The surface covered by the binder is a mostly helical face of a pectinesterase inhibitor domain-containing protein from rosids, where acidic and basic side chains lie among small nonpolar patches. The binder is a nanobody of 119 residues, numbered sequentially rather than by an antibody scheme. All structures and binding changes described here are computed, not measured at the bench.

Target sequence: MATTVLKNATDNLNYIEGLIKQTPDPQQERALADCAELYIPVVKYVLPQAIEALSRGHYGFAKYNIADVGKQADNCEKGFSGSSAKSPLTDRNKLVRNLSDIVVAIINVLVKG

Starting nanobody: QVQLVESGGGLVQAGGSLRLSCAASGSIDIRIIGGWYRQAPGKQRELVATIYSSGNTDYADSVKGRFTISRDNAKNTVYLQMNSLKPEDTAVYYCRHLLYLGGTLDLYWGQGTQVTVSS

A model of the two together, with the target as the first chain:
Amino acid sequence: MATTVLKNATDNLNYIEGLIKQTPDPQQERALADCAELYIPVVKYVLPQAIEALSRGHYGFAKYNIADVGKQADNCEKGFSGSSAKSPLTDRNKLVRNLSDIVVAIINVLVKG
Amino acid sequence: QVQLVESGGGLVQAGGSLRLSCAASGSIDIRIIGGWYRQAPGKQRELVATIYSSGNTDYADSVKGRFTISRDNAKNTVYLQMNSLKPEDTAVYYCRHLLYLGGTLDLYWGQGTQVTVSS
Repeated sequence: MATTVLKNATDNLNYIEGLIKQTPDPQQERALADCAELYIPVVKYVLPQAIEALSRGHYGFAKYNIADVGKQADNCEKGFSGSSAKSPLTDRNKLVRNLSDIVVAIINVLVKG
Repeated sequence: QVQLVESGGGLVQAGGSLRLSCAASGSIDIRIIGGWYRQAPGKQRELVATIYSSGNTDYADSVKGRFTISRDNAKNTVYLQMNSLKPEDTAVYYCRHLLYLGGTLDLYWGQGTQVTVSS
């Protein structure tokens, strides 16, 4: 499941890159660029570290980092609130958030078991 | 491998001016966002100025009206013109770019350049 979060976060970053290249709207470009800045550390450091921590049984550290991923997806979405147009990332951000919440719930079960 | 190289830092009297430059030392496909951050001793690093690929700019309130970010796309260089400098502007200044390189979007940081404003 944690690798599924990483795959979806990576897909979102690639999608954001494509939109940045296509958009003529400066406000959309700014919001998309801010999202890229949030997703890059998630893909490169936060999720790989959390996945490694899971493999070593460091469930508290993994849980904290994976919860942070969901928070960053929410922060990306919030960045479009100043735009006149609807966020192009709403469903994709929601999926990353939901997958992150599922992984956190699974870790909570593992810790209790 | 791309490296960002800052230059133009140094010691200057209050009220003076400096121009920082941030050049990419390697080949890049495209520059999307250029930016400058600073970190004063004992403080958290803060965003100073950003220039977007559209040409739009954004500034921290503390530098607005005094600092100007600009770029030269032909030279792959981003500039920070700093006027009316104050002792409070003393910090290490870092450039950060969001770059499209080898088909991948990534963040790059410079090593930093010291700016010291004497009273």

In the starting model, CDR1 rests against target I20 and A33, CDR2 meets P26, E29, R30 and A33, and CDR3 spans the surface from E17 and K21 to E37, I40 and K44. Substitutions are always in the nanobody. Each step is made on, and compared with, the best design so far, called the template.

Step 1 combines R96Y and G103Y in CDR3, and the pair is disfavored by the calculation. In the template, binder R96 forms a salt bridge with target E37, while G103 only grazes target E17. The variant cannot be placed reliably on the target. Either the lost charge or the added bulk could be responsible.

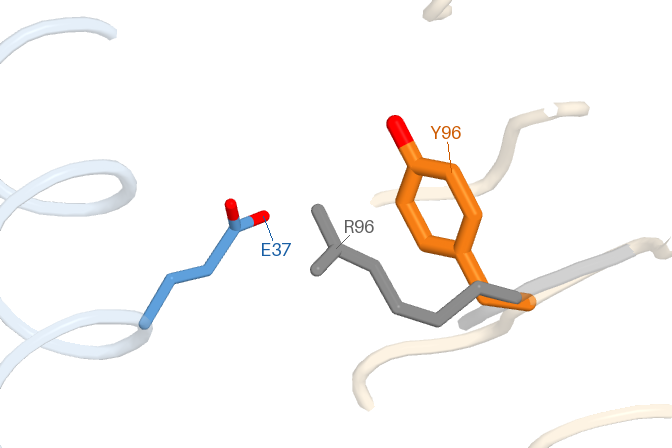
R96Y near target E37, with the variant laid onto the earlier pose; in the close-ups the old side chain is gray, the new one orange and target residues blue. Dashes in these pictures mark polar contacts in a single prediction; the text follows the consensus of the predictions, so the two can differ.

Step 2, Y52H in CDR2, gives a poorer predicted binder. The tyrosine lies against target R30 and A33, and with histidine the model finds no dependable binding arrangement. The smaller, more polar ring may fit this spot less well.

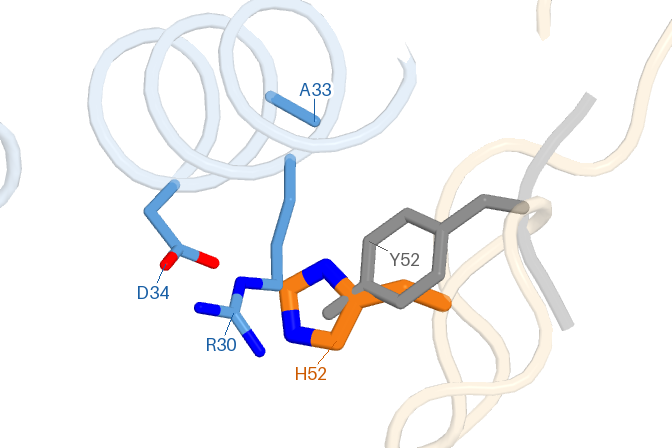
Y52H with target R30, A33 and D34.

In step 3, D106G in CDR3 underperforms in silico. The aspartate lies against target K44 and pairs with its charge. Glycine removes that side chain and may also loosen the loop, either of which could explain why the variant's placement becomes uncertain.

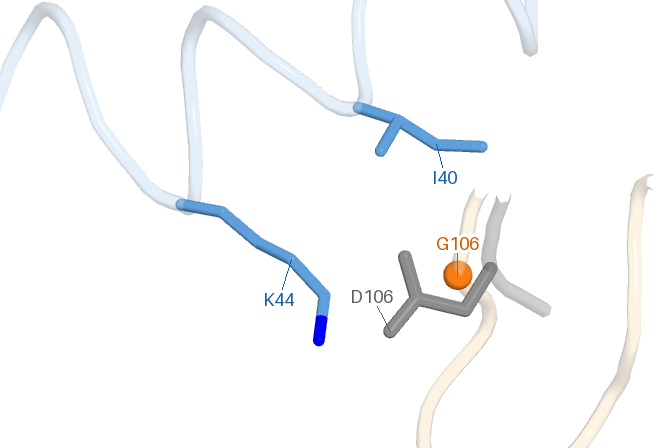
D106G with target I40 and K44.

Step 4 introduces I33R in CDR1 and yields a predicted gain. Isoleucine touches only target A33, whereas arginine keeps that contact and extends to form salt bridges with target D34 and E37. Its long chain and charged tip appear well matched to a small nonpolar spot bordered by acids. CDR2 adjusts as well, with binder N56 gaining a hydrogen bond to target E29 as S53 loses its own. This variant becomes the template.

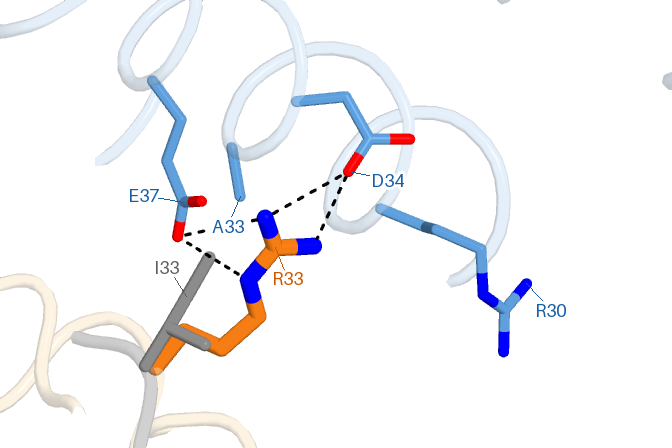
I33R with target R30, A33, D34 and E37.

Step 5 pairs Y52K with D58Q in CDR2, and the result is predicted to bind far worse. Binder Y52 lies against target E29 and R30, and D58 forms a salt bridge with that same arginine. Together the substitutions remove a negative charge and add a positive one beside it, a plausible reason why no reliable complex emerges, although their effects cannot be separated here.

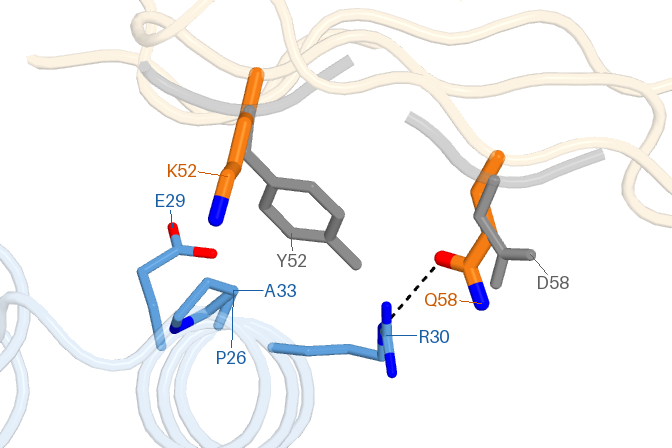
Y52K and D58Q with target P26, E29, R30 and A33.

Step 6, R33E, is strongly disfavored by the calculation. A carboxylate replaces the group that pairs with target D34 and E37, and the model no longer settles on a pose. Repulsion between like charges is the likely cause.

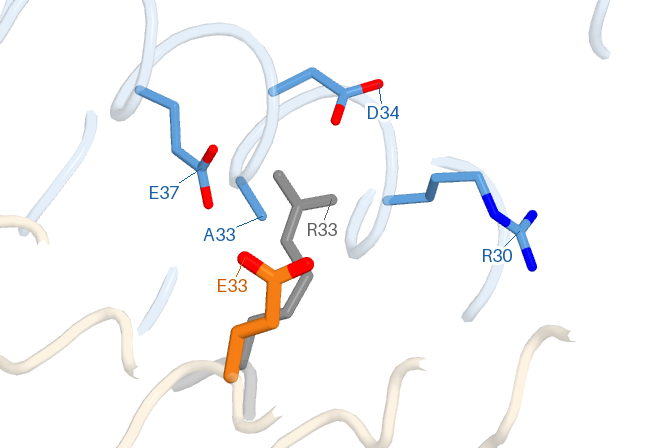
R33E, laid onto the earlier pose, with target R30, A33, D34 and E37.

With L105N in CDR3, step 7 produces a large predicted loss. The leucine rests against target E17 and hydrogen bonds to it through the backbone. Asparagine still touches E17 and offers a side-chain hydrogen bond instead, but the nanobody shifts on the target. A polar group seems a poor exchange for leucine's nonpolar bulk.

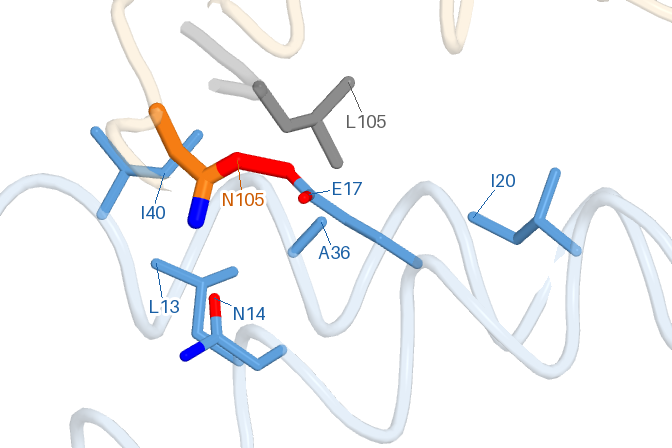
L105N with target L13, N14, E17, I20, A36 and I40.

Step 8 makes Y52Q and T57E together in CDR2, and the variant outperforms the template in silico. Glutamine keeps the tyrosine's contacts with target E29 and R30. Binder T57 has no consistent partner, and its replacement only brushes target R30, though a negative charge may be welcome there. Binder R33 gains a hydrogen bond to the backbone of target R30 and S53 regains one to E29, while binder N56 and L105 lose theirs. Both substitutions are carried forward, with the credit undivided.

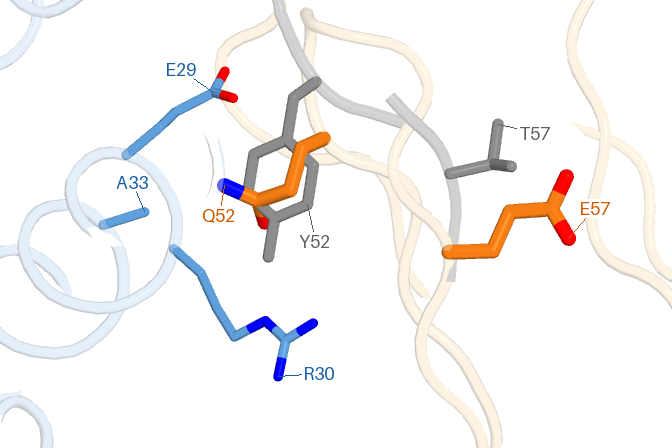
Y52Q and T57E with target E29, R30 and A33.

Step 9 applies Q52Y, leaving E57 in place, and is a predicted loss. Tyrosine touches target E29 and R30 just as glutamine does, but binder R33 loses its hydrogen bond to the target backbone. Glutamine is therefore preferred in this background, perhaps because a slim, flexible, neutral side chain leaves the neighboring arginine room that a ring does not.

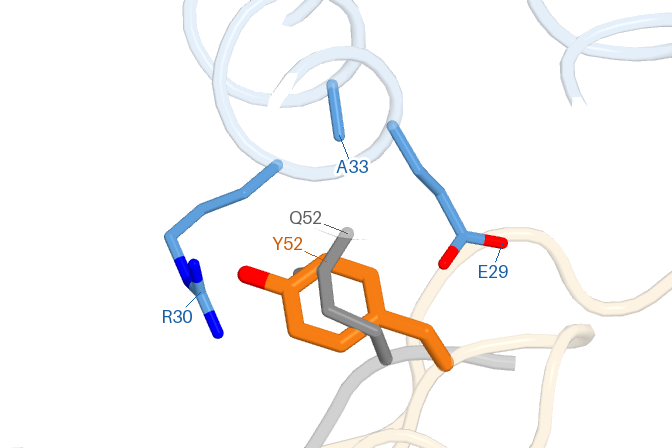
Q52Y with target E29, R30 and A33.

In step 10, R33H makes a much poorer predicted binder. The arginine reaches the backbone of target R30, lies along A33 and E37, and pairs with D34 and E37. Histidine, shorter and mostly uncharged, probably cannot sustain this network, and the variant has no trustworthy docked position.

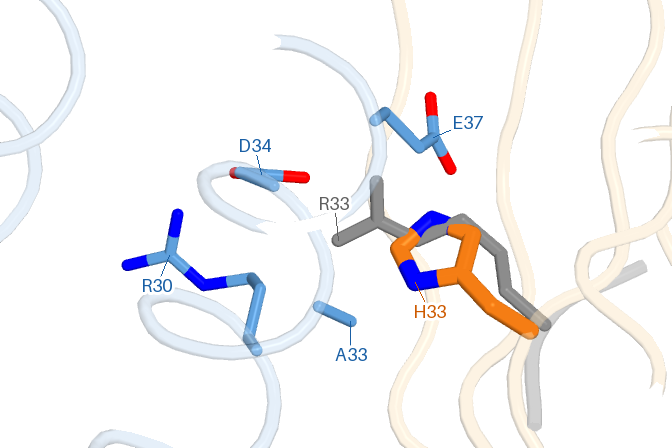
R33H with target R30, A33, D34 and E37.

Step 11, Y100F in CDR3, is favored by the calculation. Removing the hydroxyl gives up a hydrogen bond to target K21, but the ring stays against that lysine and now also meets target E17. The nonpolar stems of these charged residues may suit a plain aromatic ring, and an exposed hydrogen bond is often worth little in competition with water. Binder L98 gains contact with target A36 and L105 recovers its backbone bond to E17, while Q52 and S54 lose contacts with target E29. F100 joins the template.

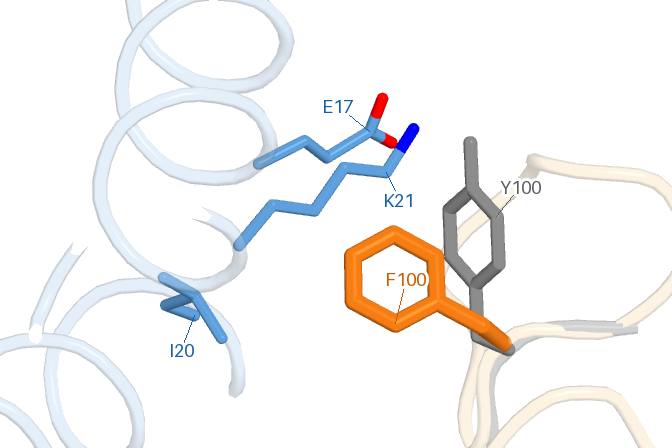
Y100F with target E17, I20 and K21.

Step 12 combines R33Y and Q52Y, which underperform by a wide margin in silico. The salt bridges to target D34 and E37 are no longer possible, a ring replaces the glutamine beside target R30, and the complex cannot be modelled with confidence. Q52Y alone was a smaller setback, which suggests that losing the arginine adds much of the damage.

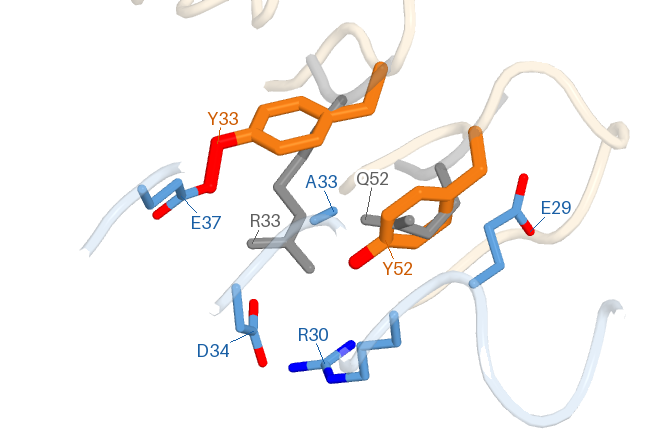
R33Y and Q52Y with target E29, R30, A33, D34 and E37.

The L105V variant of step 13 is predicted to bind worse. Valine preserves both the backbone hydrogen bond and the packing with target E17, but binder L107 loses touch with target I40, and new CDR2 contacts with target E29 do not compensate. Taken with the larger loss for asparagine, this suggests that position 105 needs leucine's reach as well as its nonpolar character.

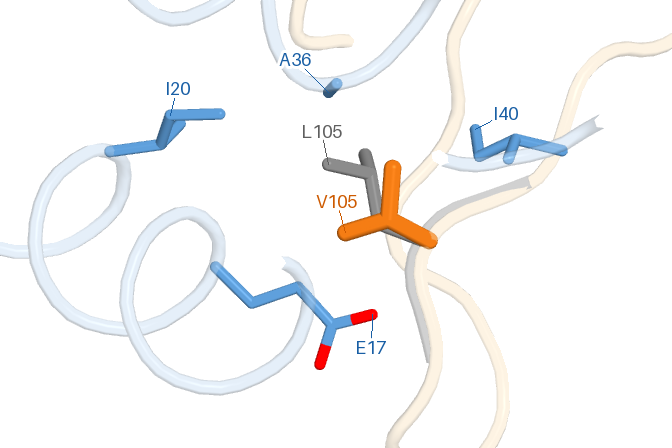
L105V with target E17, I20, A36 and I40.

Step 14, T104N in CDR3, leaves predicted binding essentially unchanged. Threonine only skims target E17 and asparagine has no lasting partner, so this side chain appears to contribute little. The template keeps T104.

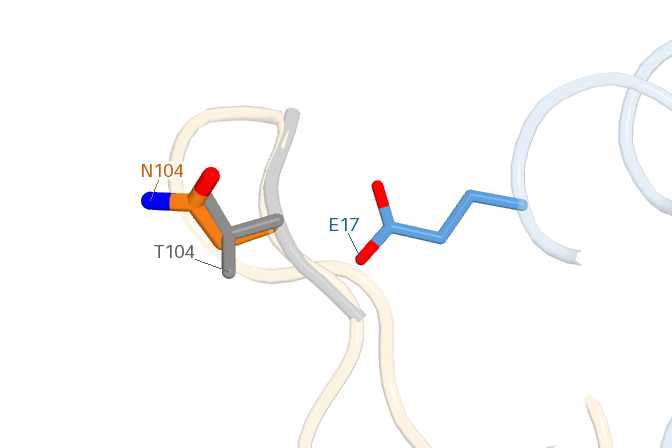
T104N with target E17.

In step 15, R96E brings a large predicted loss. The salt bridge with target E37 gives way to a pairing of two acids, and the model cannot position the nanobody with any certainty. Charge repulsion is a reasonable explanation.

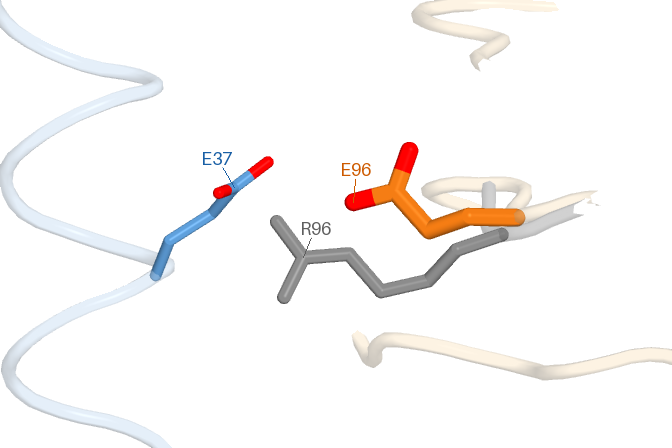
R96E, laid onto the earlier pose, with target E37.

Step 16 tries R96L, also strongly disfavored by the calculation. Leucine cannot pair with target E37, but neither does it repel it, and still no credible pose results. With tyrosine, glutamate and leucine all appearing in poorer variants, the simplest inference is that the arginine's salt bridge itself matters.

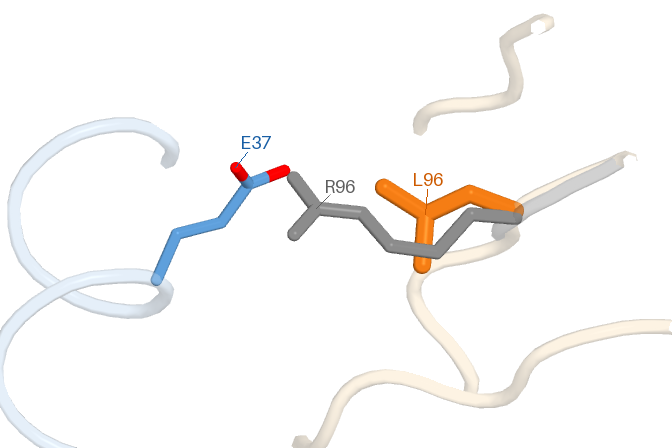
R96L, laid onto the earlier pose, with target E37.

Step 17 makes D58Q alone, and the variant performs about the same as the template in silico. The salt bridge with target R30 becomes a hydrogen bond with added packing, apparently an even trade. This points toward lysine at position 52 as the main difficulty in step 5, although the template has since changed. D58 is retained.

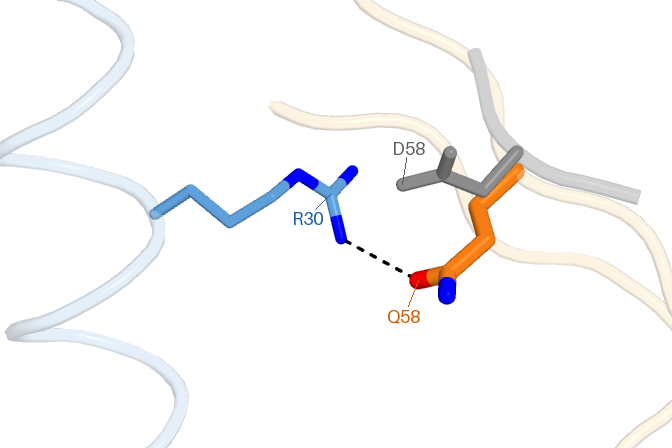
D58Q with target R30.

Step 18 joins L98V and D106T in CDR3, giving a far poorer predicted binder. Valine keeps the leucine's contact with target E37 but no longer reaches A33 and A36. Threonine gives up the salt bridge with target K44 and lies only at the fringe of that residue and I40. Binder S54 regains hydrogen bonds to target E29, but these do not offset the change. Both CDR3 losses may contribute.

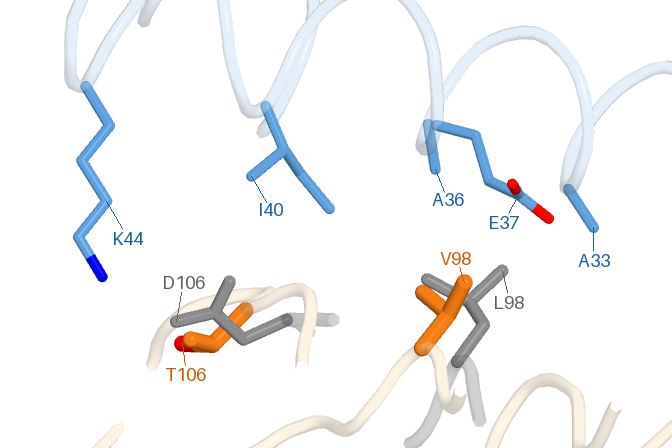
L98V and D106T with target A33, A36, E37, I40 and K44.

In step 19, I30R in CDR1 is predicted to bind better. The isoleucine has no regular contact with the target, whereas arginine hydrogen bonds to the backbone of target I20. Its length probably lets a previously idle position extend the edge of the interface, although binder L98 loses its contact with target E37. The substitution is kept.

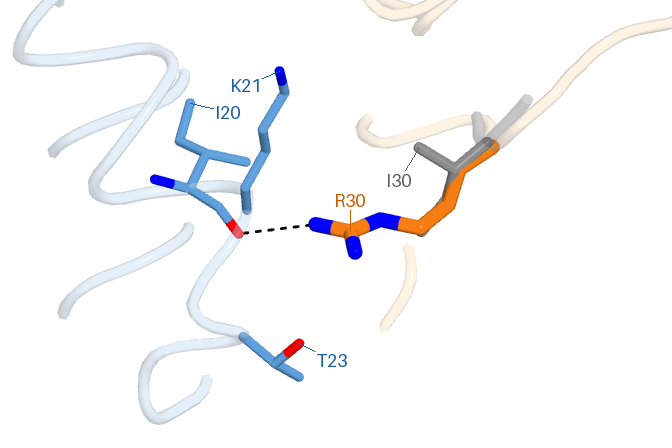
I30R with target I20, K21 and T23.

The best design overall carries I30R, I33R, Y52Q, T57E and Y100F. It is predicted to bind far better than the starting nanobody, and its interface is modelled with confidence.

Final nanobody: QVQLVESGGGLVQAGGSLRLSCAASGSIDRRIRGGWYRQAPGKQRELVATIQSSGNEDYADSVKGRFTISRDNAKNTVYLQMNSLKPEDTAVYYCRHLLFLGGTLDLYWGQGTQVTVSS

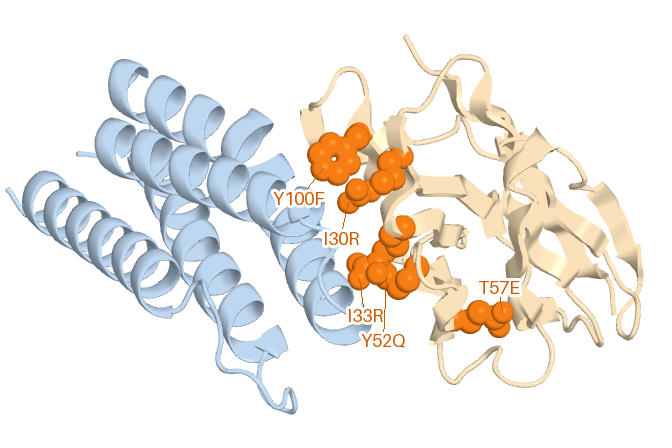
The whole final complex, with the target pale blue, the binder pale orange and the side chains that differ from the start as orange spheres.

For this target, the predictions favor above all arginines at binder positions 33 and 96, facing the acidic patch of target D34 and E37. Every variant that replaces either arginine fares worse, whether the newcomer is acidic or neutral. They also favor an aspartate at binder 106 opposite target K44, although that position is tested less thoroughly. Near target R30, neutral glutamine at binder 52 is preferred, with glutamate at 57 as a companion of unproven value; a ring or a positive charge at 52 is best avoided. Binder 58 accepts aspartate or glutamine, and 104 accepts threonine or asparagine.

Among the nonpolar contacts, the predictions favor phenylalanine at binder 100 against target E17, I20 and K21, leucine at 105 against E17, and probably leucine at 98 over A33 and A36. Shortening these leucines, or making 105 polar, accompanies predicted losses. At the rim, arginine at binder 30 is favored, where it can donate a hydrogen bond to the target backbone.